Mutating a nanobody against a bacterial peptidase-domain protein

Our target is a peptidase S24/S26A/S26B/S26C domain-containing protein from Gammaproteobacteria, with this sequence: MSTGDFHDGSACSELEPFALQVLGDSMEPEFPDGCIVIIEPARSCRHGMYIMCLVEDTRWFRQYLNDEHGERLVALNDLYPEIPLEGLDWKVEGIITQRTLLRHQSPTGRRHSKHYEYPEQP

Our starting binder is a nanobody, numbered sequentially along its chain: QWQLVESGGGLVQAGGSLRLSCTASGFTASDYVNGWYRQTAGNEREWVAFILSETLLVYADSVKGRFTISRDNAKNTVYLQMNSLKPEDTAVYYCATLRPNYVDRLSWGQGTPVTVSS

Here is the predicted structure of the unmutated complex.
Amino acid sequence: MSTGDFHDGSACSELEPFALQVLGDSMEPEFPDGCIVIIEPARSCRHGMYIMCLVEDTRWFRQYLNDEHGERLVALNDLYPEIPLEGLDWKVEGIITQRTLLRHQSPTGRRHSKHYEYPEQP
Amino acid sequence: QWQLVESGGGLVQAGGSLRLSCTASGFTASDYVNGWYRQTAGNEREWVAFILSETLLVYADSVKGRFTISRDNAKNTVYLQMNSLKPEDTAVYYCATLRPNYVDRLSWGQGTPVTVSS
Repeated sequence: MSTGDFHDGSACSELEPFALQVLGDSMEPEFPDGCIVIIEPARSCRHGMYIMCLVEDTRWFRQYLNDEHGERLVALNDLYPEIPLEGLDWKVEGIITQRTLLRHQSPTGRRHSKHYEYPEQP
Repeated sequence: QWQLVESGGGLVQAGGSLRLSCTASGFTASDYVNGWYRQTAGNEREWVAFILSETLLVYADSVKGRFTISRDNAKNTVYLQMNSLKPEDTAVYYCATLRPNYVDRLSWGQGTPVTVSS
């Protein structure tokens, strides 16, 4: 797991993957409160991806859906409302590529990583 | 400190209306996403309506067309106007806030009970 910001100080690269701690329960159970996610900066996303995005002035960590029901953000915890995206000023900032459980969240007491592979749409 | 205080609950007959109020103190409500939830007996809380932005209001399907959420920034108060009430709207209603930029976790008021008699 790496911790850091978007900037690595290199003039050749604008953005690189970074780590953030998830604060809150909106993406439980898949992303428990306090777990660490690795975010790859991105300017676009596809249906089913877990993303960081800016919707107007607010950043969200949500799952992006784009299907016959429209373009929207959903929380994996159904206590939280969907965010319909039609007509909004929004953009993707990154895609979640890994999740690491903290020691107290893991059955073995060790950090545990999961990688997310996003297959191409058929 | 930080408080959300609901008011306006009570007993009303089916077909009637109530307006719930949620006054925030210790913070500015418009800096947050504001919403209303309800909890019927024996069930988990469910969201009812949210102000996701100044221009984006969302409603649960069960209340669309009957309930309206609004915010008065000068009074730091969020409202839920409930019209055409039905007995199944009977619940404890909770005001909630969310600030995803920092902590994506709901903060709750203490609730205001609403009873809709047939």

Every structure and every change in binding that I describe is predicted, not measured.

We begin with the binder carrying serine 53 to glutamate and threonine 55 to serine, which is predicted to underperform the running best, our starting design. In CDR2, Ser53 hydrogen bonds to the target's Glu56, and Thr55 grazes it. Ser55 makes no lasting contact, while Glu53 puts a negative charge against that carboxylate. Repulsion is the likely problem, though the mutations are not separated.

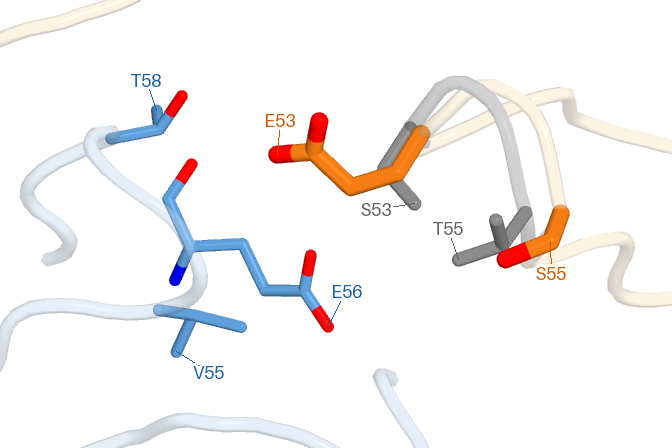
Serine 53 to glutamate and threonine 55 to serine near target Glu56, with old side chains gray, new ones orange and target residues blue. Throughout, dashed lines are the polar contacts of just the one model drawn; the discussion ignores those that don't recur across predictions.

With the running best as the baseline, combining valine 33 to proline, phenylalanine 50 to leucine, aspartate 104 to phenylalanine and leucine 106 to valine sharply lowers predicted affinity. The original residues span all three CDRs: Val33 rests on target Trp60, Phe50 on target Pro81 and Leu106 on target Leu79 and Tyr80, while Asp104 pairs with target Arg62. The mutant cannot be placed reliably, so we cannot apportion blame.

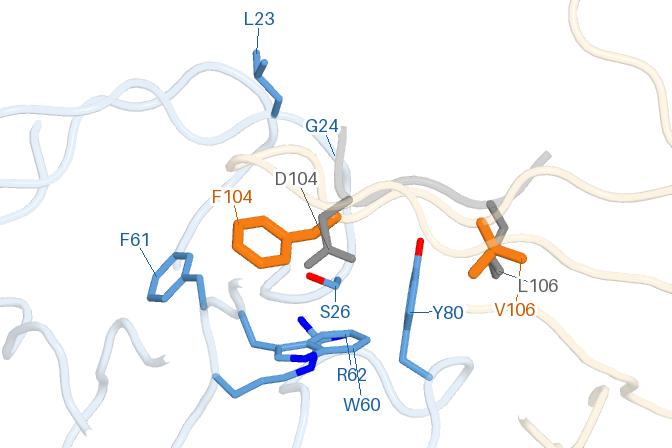
Aspartate 104 to phenylalanine and leucine 106 to valine, with target Ser26, Arg62 and Tyr80.

With proline 100 to tyrosine and aspartate 104 to tyrosine in place, the target is predicted to be engaged far worse than by the running best. In CDR3, Pro100 lies against target Thr58 and Trp60, and Asp104 hydrogen bonds to target Ser26 alongside its salt bridge. Bulky rings may fit poorly here, but there is no dependable structure to check.

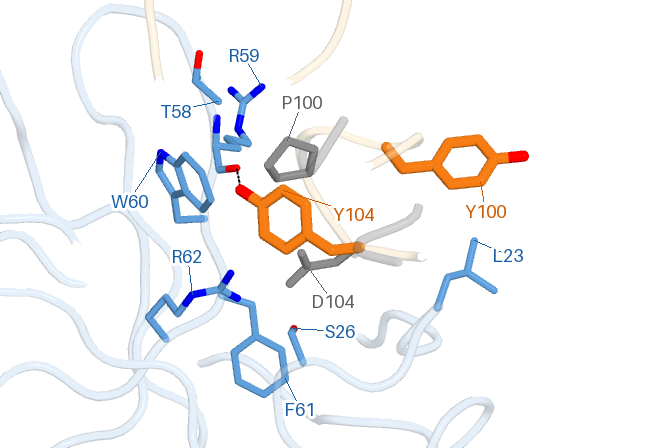
Proline 100 and aspartate 104, each to tyrosine, with target Ser26, Thr58, Trp60 and Arg62.

For valine 103 to aspartate, the predicted verdict is beneficial. Val103 in CDR3 leans on target Leu23, whereas Asp103 only brushes Leu23 and neighbouring Gly24. Elsewhere, binder Thr55 gains a hydrogen bond to target Glu56, and binder Asp104 loses its backbone bond to target Tyr80. These contacts do not readily explain the gain. This mutant becomes the running best.

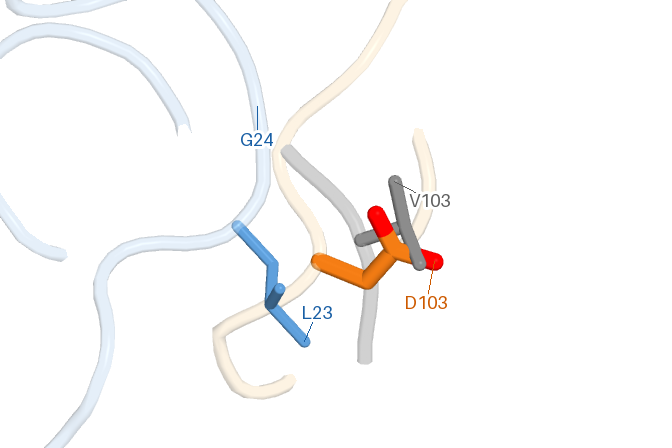
Valine 103 to aspartate, beside target Leu23 and Gly24.

The binder bearing aspartate 104 to tyrosine alone is predicted to engage the target far less tightly than the running best does. Asp104 ties its backbone to target Leu23 and Asp25, and its carboxylate to target Ser26 and Arg62. Tyr104 gives up those bonds, instead touching Leu23 and hydrogen bonding with target Arg59 and Tyr80. A large neutral ring apparently cannot replace the compact charged network.

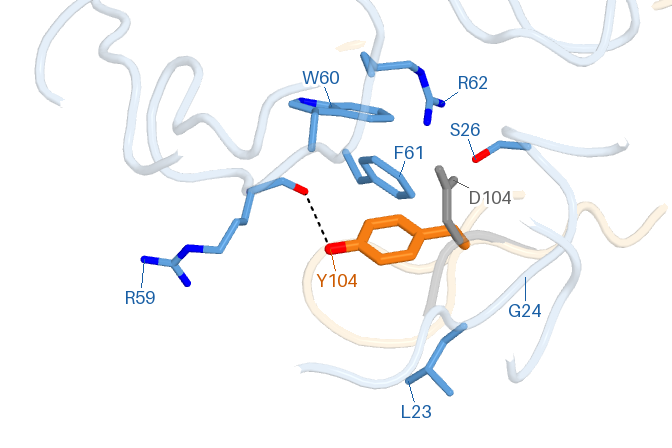
Aspartate 104 to tyrosine, among target Leu23, Ser26, Arg59 and Arg62.

Once we change leucine 98 to phenylalanine and asparagine 101 to serine, binding is expected to increase relative to the running best. In CDR3, Phe98 keeps leucine's contacts with target Trp60 and Tyr80 and also reaches target Pro81, a ring-rich patch that plausibly suits an aromatic. Ser101 hydrogen bonds to the backbone of target Arg59, which Asn101 by now only skims. Either could be responsible, and we carry both forward.

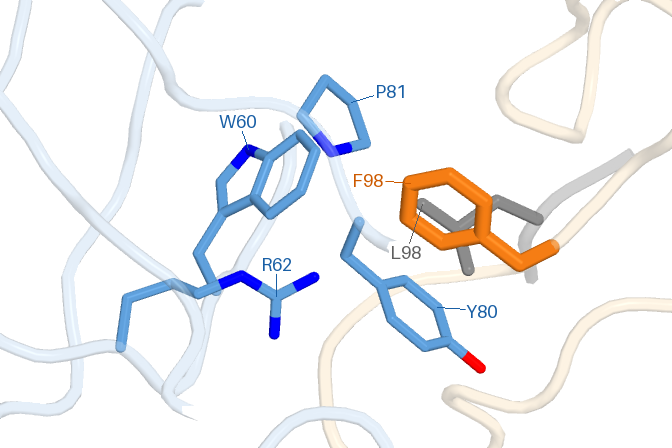
Leucine 98 to phenylalanine, with target Trp60, Tyr80 and Pro81.

Next is the binder carrying threonine 55 to arginine and leucine 56 to lysine, which roughly matches the running best in predicted binding. Arg55 trades a hydrogen bond to target Glu56 for a salt bridge and bonds to the backbone of target Gly87. Lys56 keeps contact with target Leu88 and adds target Pro84. But binder Ser53 loses its bond to Glu56, perhaps offsetting the gains. We keep neither mutation.

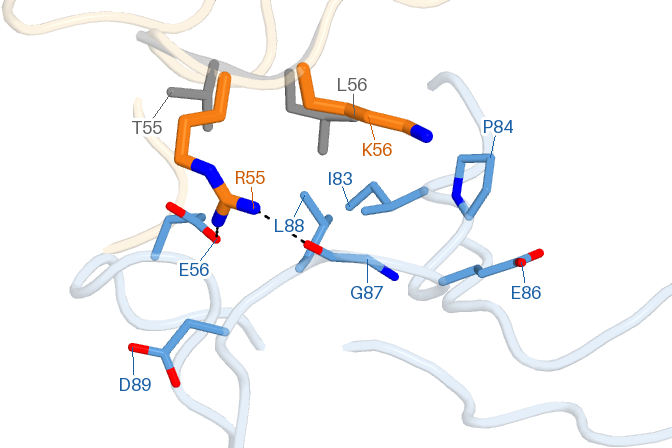
Threonine 55 to arginine and leucine 56 to lysine, with target Glu56, Pro84, Gly87 and Leu88.

Against the running best, proline 100 to arginine with aspartate 104 to arginine greatly lowers computed affinity. Arg100 keeps target Thr58 but loses target Trp60, as do binder Val33 and Phe98. Arg104 hardly reaches the target, possibly repelled by its Arg62. Notice that binder Asp103 takes over the bonds to target Ser26 and Arg62 without rescuing the mutant.

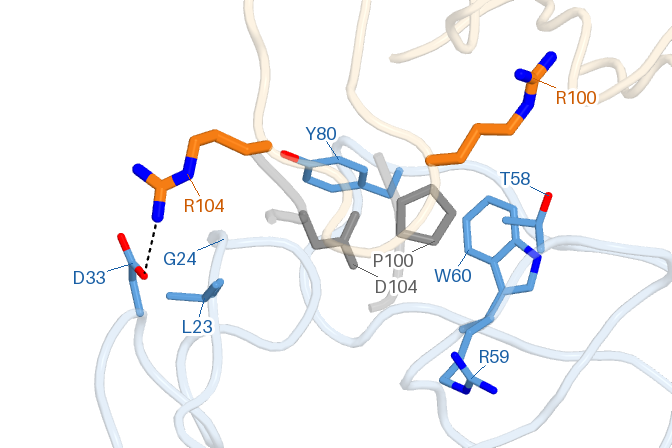
Proline 100 and aspartate 104, each to arginine, with target Leu23, Gly24, Thr58 and Trp60.

With phenylalanine 98 to glutamate, proline 100 to glutamine, aspartate 104 to histidine and leucine 106 to tryptophan in place, modelled engagement is far worse than for the running best. No trustworthy complex emerges. Polar groups replace the nonpolar ones facing target Trp60, target Arg62 loses its partner, and bulk is added by target Leu79. Any of these could contribute.

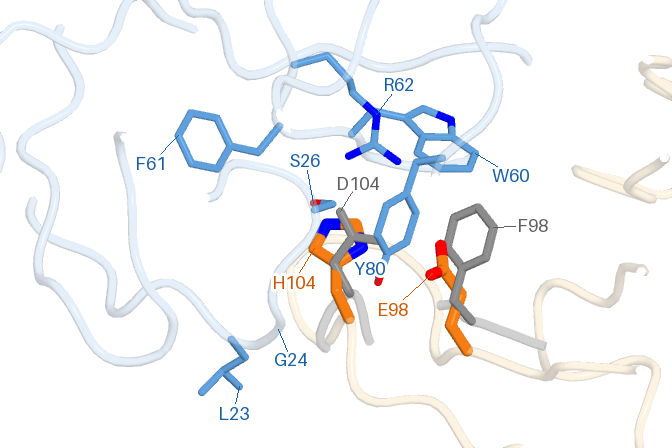
Phenylalanine 98 to glutamate and aspartate 104 to histidine, with target Trp60, Arg62 and Tyr80.

For tyrosine 102 to glutamate, the predicted effect is inconsequential. Tyr102 in CDR3 lies against target Leu20 and Met52, while Glu102 merely grazes target Leu23. That hydrophobic contact therefore seems dispensable, and the running best stands.

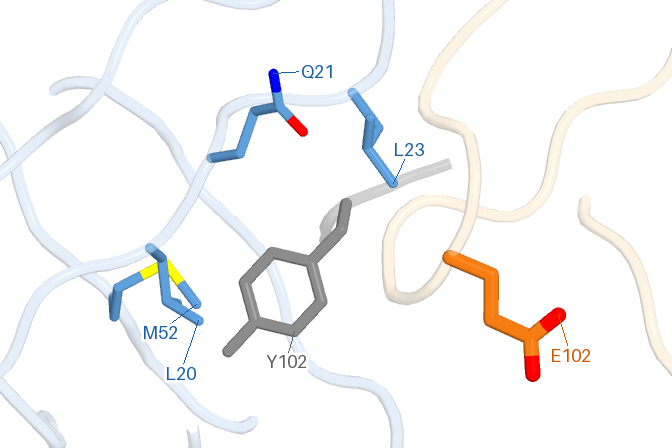
Tyrosine 102 to glutamate, with target Leu20, Leu23 and Met52.

The binder bearing leucine 56 to lysine alone is predicted to hold the target about as tightly as the running best does. Both side chains rest on target Leu88, so lysine's hydrocarbon stem probably stands in for leucine. Binder Ser53 loses its bond to target Glu56, and binder Glu44 nears the like-charged target Asp78, with no evident net cost. We stay with leucine.

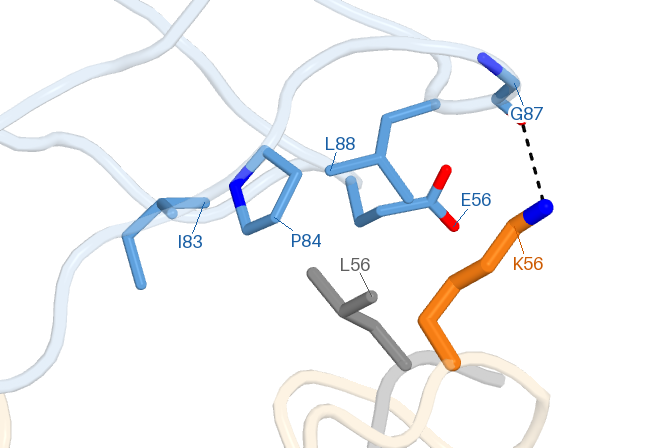
Leucine 56 to lysine, near target Pro84 and Leu88.

Once threonine 55 to arginine is paired with tyrosine 102 to glutamate, binding is expected to stay about level with the running best. This time Arg55 finds no stable partner, Glu102 again gives up target Leu20 and Met52, and binder Leu106 slips off target Leu79. Both mutated positions look tolerant, and neither mutation is adopted.

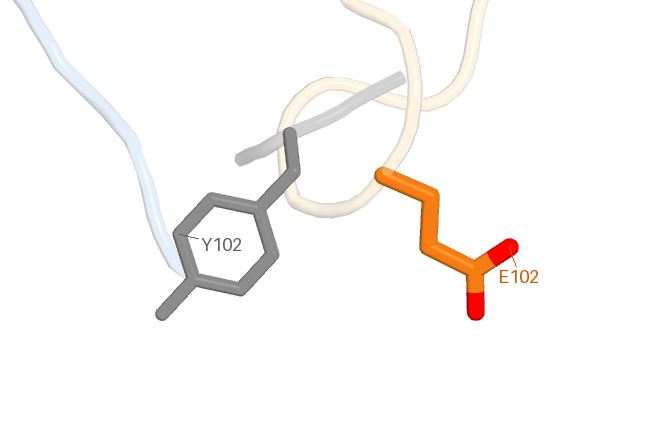
Tyrosine 102 to glutamate, with the old binder laid onto the new pose and no target residue near enough to draw.

Taking the running best as the baseline, aspartate 104 to histidine steeply lowers predicted affinity. His104 retains backbone bonds to target Leu23 and Tyr80, but loses the hydrogen bonds to target Asp25 and Ser26 and the salt bridge to target Arg62. As with tyrosine, occupying the site seems no substitute for supplying a small carboxylate.

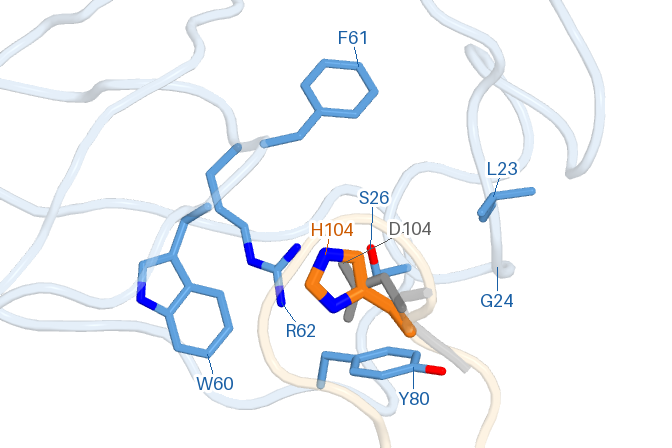
Aspartate 104 to histidine, among target Leu23, Ser26, Arg62 and Tyr80.

With leucine 52 to isoleucine, leucine 56 to lysine, arginine 99 to asparagine and tyrosine 102 to glutamate in place, the target is predicted to be engaged better than by the running best. Ile52 keeps the contact with target Ile83, and Lys56 touches target Pro84 as well as Leu88. Position 99 has no lasting contact either way, and Glu102 sheds tyrosine's packing. Since Lys56 and Glu102 are each neutral alone, the gain may come from the other mutations or from the combination; the contacts do not settle it. We carry all four forward.

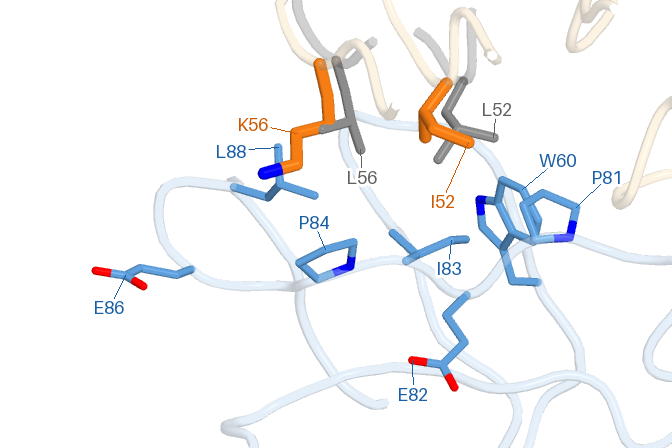
Leucine 52 to isoleucine and leucine 56 to lysine, with target Ile83, Pro84 and Leu88.

For phenylalanine 50 to aspartate, the computed verdict is strongly detrimental. Phe50 in CDR2 covers target Pro81, and the mutant has no reliable placement. Presumably a short, charged side chain both forfeits that packing and is costly to bury against a nonpolar ring.

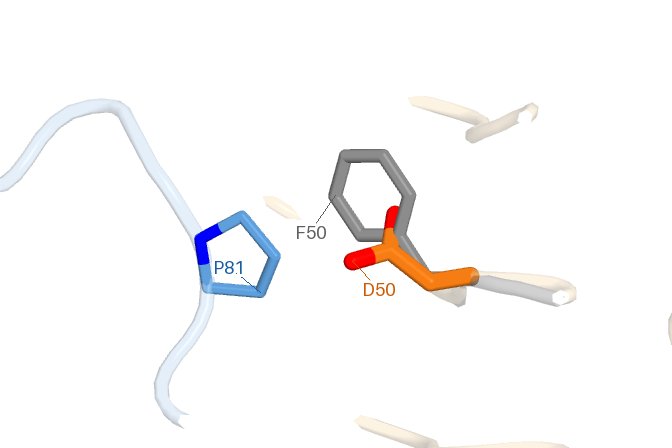
Phenylalanine 50 to aspartate near target Pro81, with the mutant laid onto the earlier design's pose.

The binder bearing leucine 106 to tryptophan is predicted to engage the target much less tightly than the running best does. Leu106 nestles against target Leu79 and Tyr80, with its backbone bonded to the latter. Tryptophan may simply be too large, although the mutant's position is too uncertain to confirm a clash.

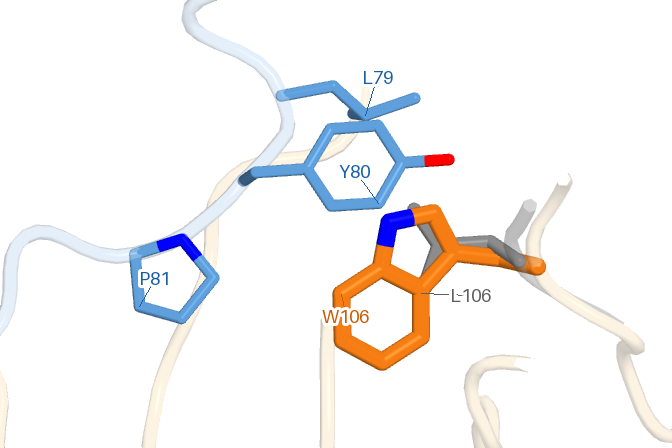
Leucine 106 to tryptophan by target Leu79, Tyr80 and Pro81, with the mutant overlaid on the earlier pose.

Once we change serine 53 to aspartate, binding is expected to fall far below that of the running best. Ser53 offers a hydrogen bond to target Glu56, whereas aspartate would confront it with a like charge. We have no convincing complex to inspect, but repulsion would also fit the earlier mutant containing Glu53.

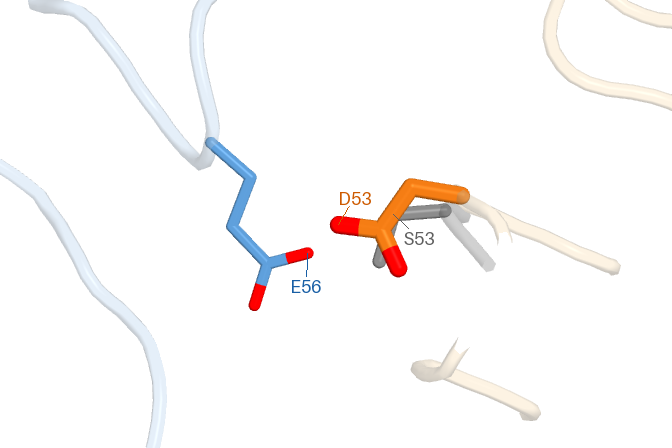
Serine 53 to aspartate beside target Glu56, with the mutant placed on the earlier pose.

Once serine 101 to proline is considered, binding is expected to decrease relative to the running best. Ser101 bonds to the backbone of target Arg59 through both its own backbone and its hydroxyl. Proline, with neither an amide hydrogen nor a hydroxyl, only rests against Arg59, and binder Pro100 loses target Thr58. The missing bonds probably explain the drop.

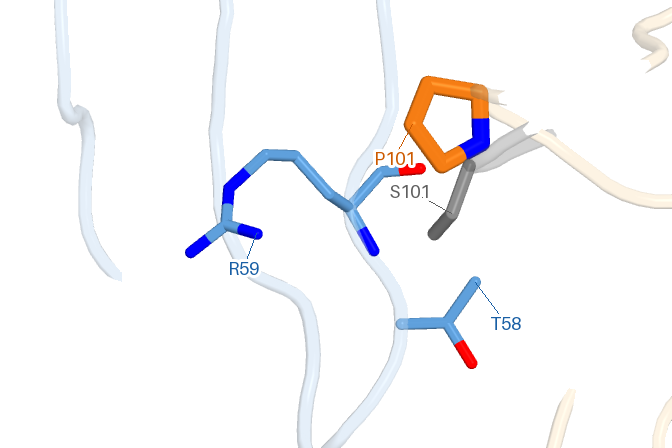
Serine 101 to proline, with target Thr58 and Arg59.

The overall best design thus carries Ile52, Lys56, Phe98, Asn99, Ser101, Glu102 and Asp103. It is predicted to bind far better than the start, with a confidently modelled interface, and this is its sequence: QWQLVESGGGLVQAGGSLRLSCTASGFTASDYVNGWYRQTAGNEREWVAFIISETKLVYADSVKGRFTISRDNAKNTVYLQMNSLKPEDTAVYYCATFNPSEDDRLSWGQGTPVTVSS

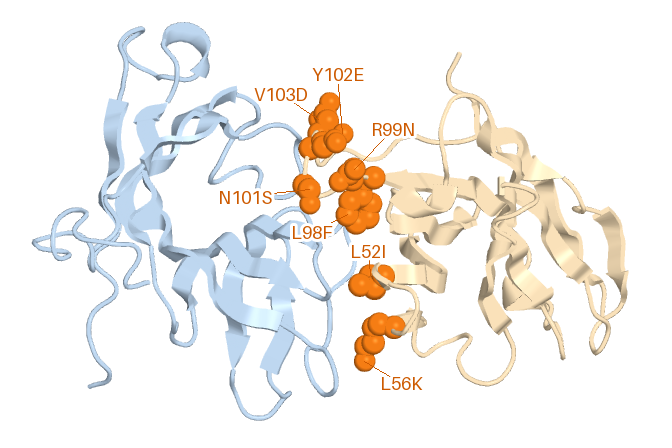
The whole final complex, with the target pale blue, the binder pale orange and side chains that differ from the start as orange spheres.

So what does this target want? Above all, the predictions favor aspartate at binder position 104, facing target Ser26 and Arg62; every mutant replacing it fares far worse. They also favor small hydrogen bond donors, with serine at 53 for target Glu56 and at 101 for the backbone of target Arg59.

Around the target's Trp60 and its stretch from Leu79 to Ile83, they favor well-fitted nonpolar side chains: the binder's Phe50 and Leu106, and, on less direct evidence, Phe98 and Pro100. Binder Val33 and Ile52 and framework Tyr37, Trp47 and Trp108 extend that surface, though none is tested alone. Binder positions 55, 56 and 102 tolerate charge, and 103 prefers aspartate to valine. The predictions argue against acids at 50 or 53, proline at 101, tryptophan at 106, and aromatic or positive side chains at 104.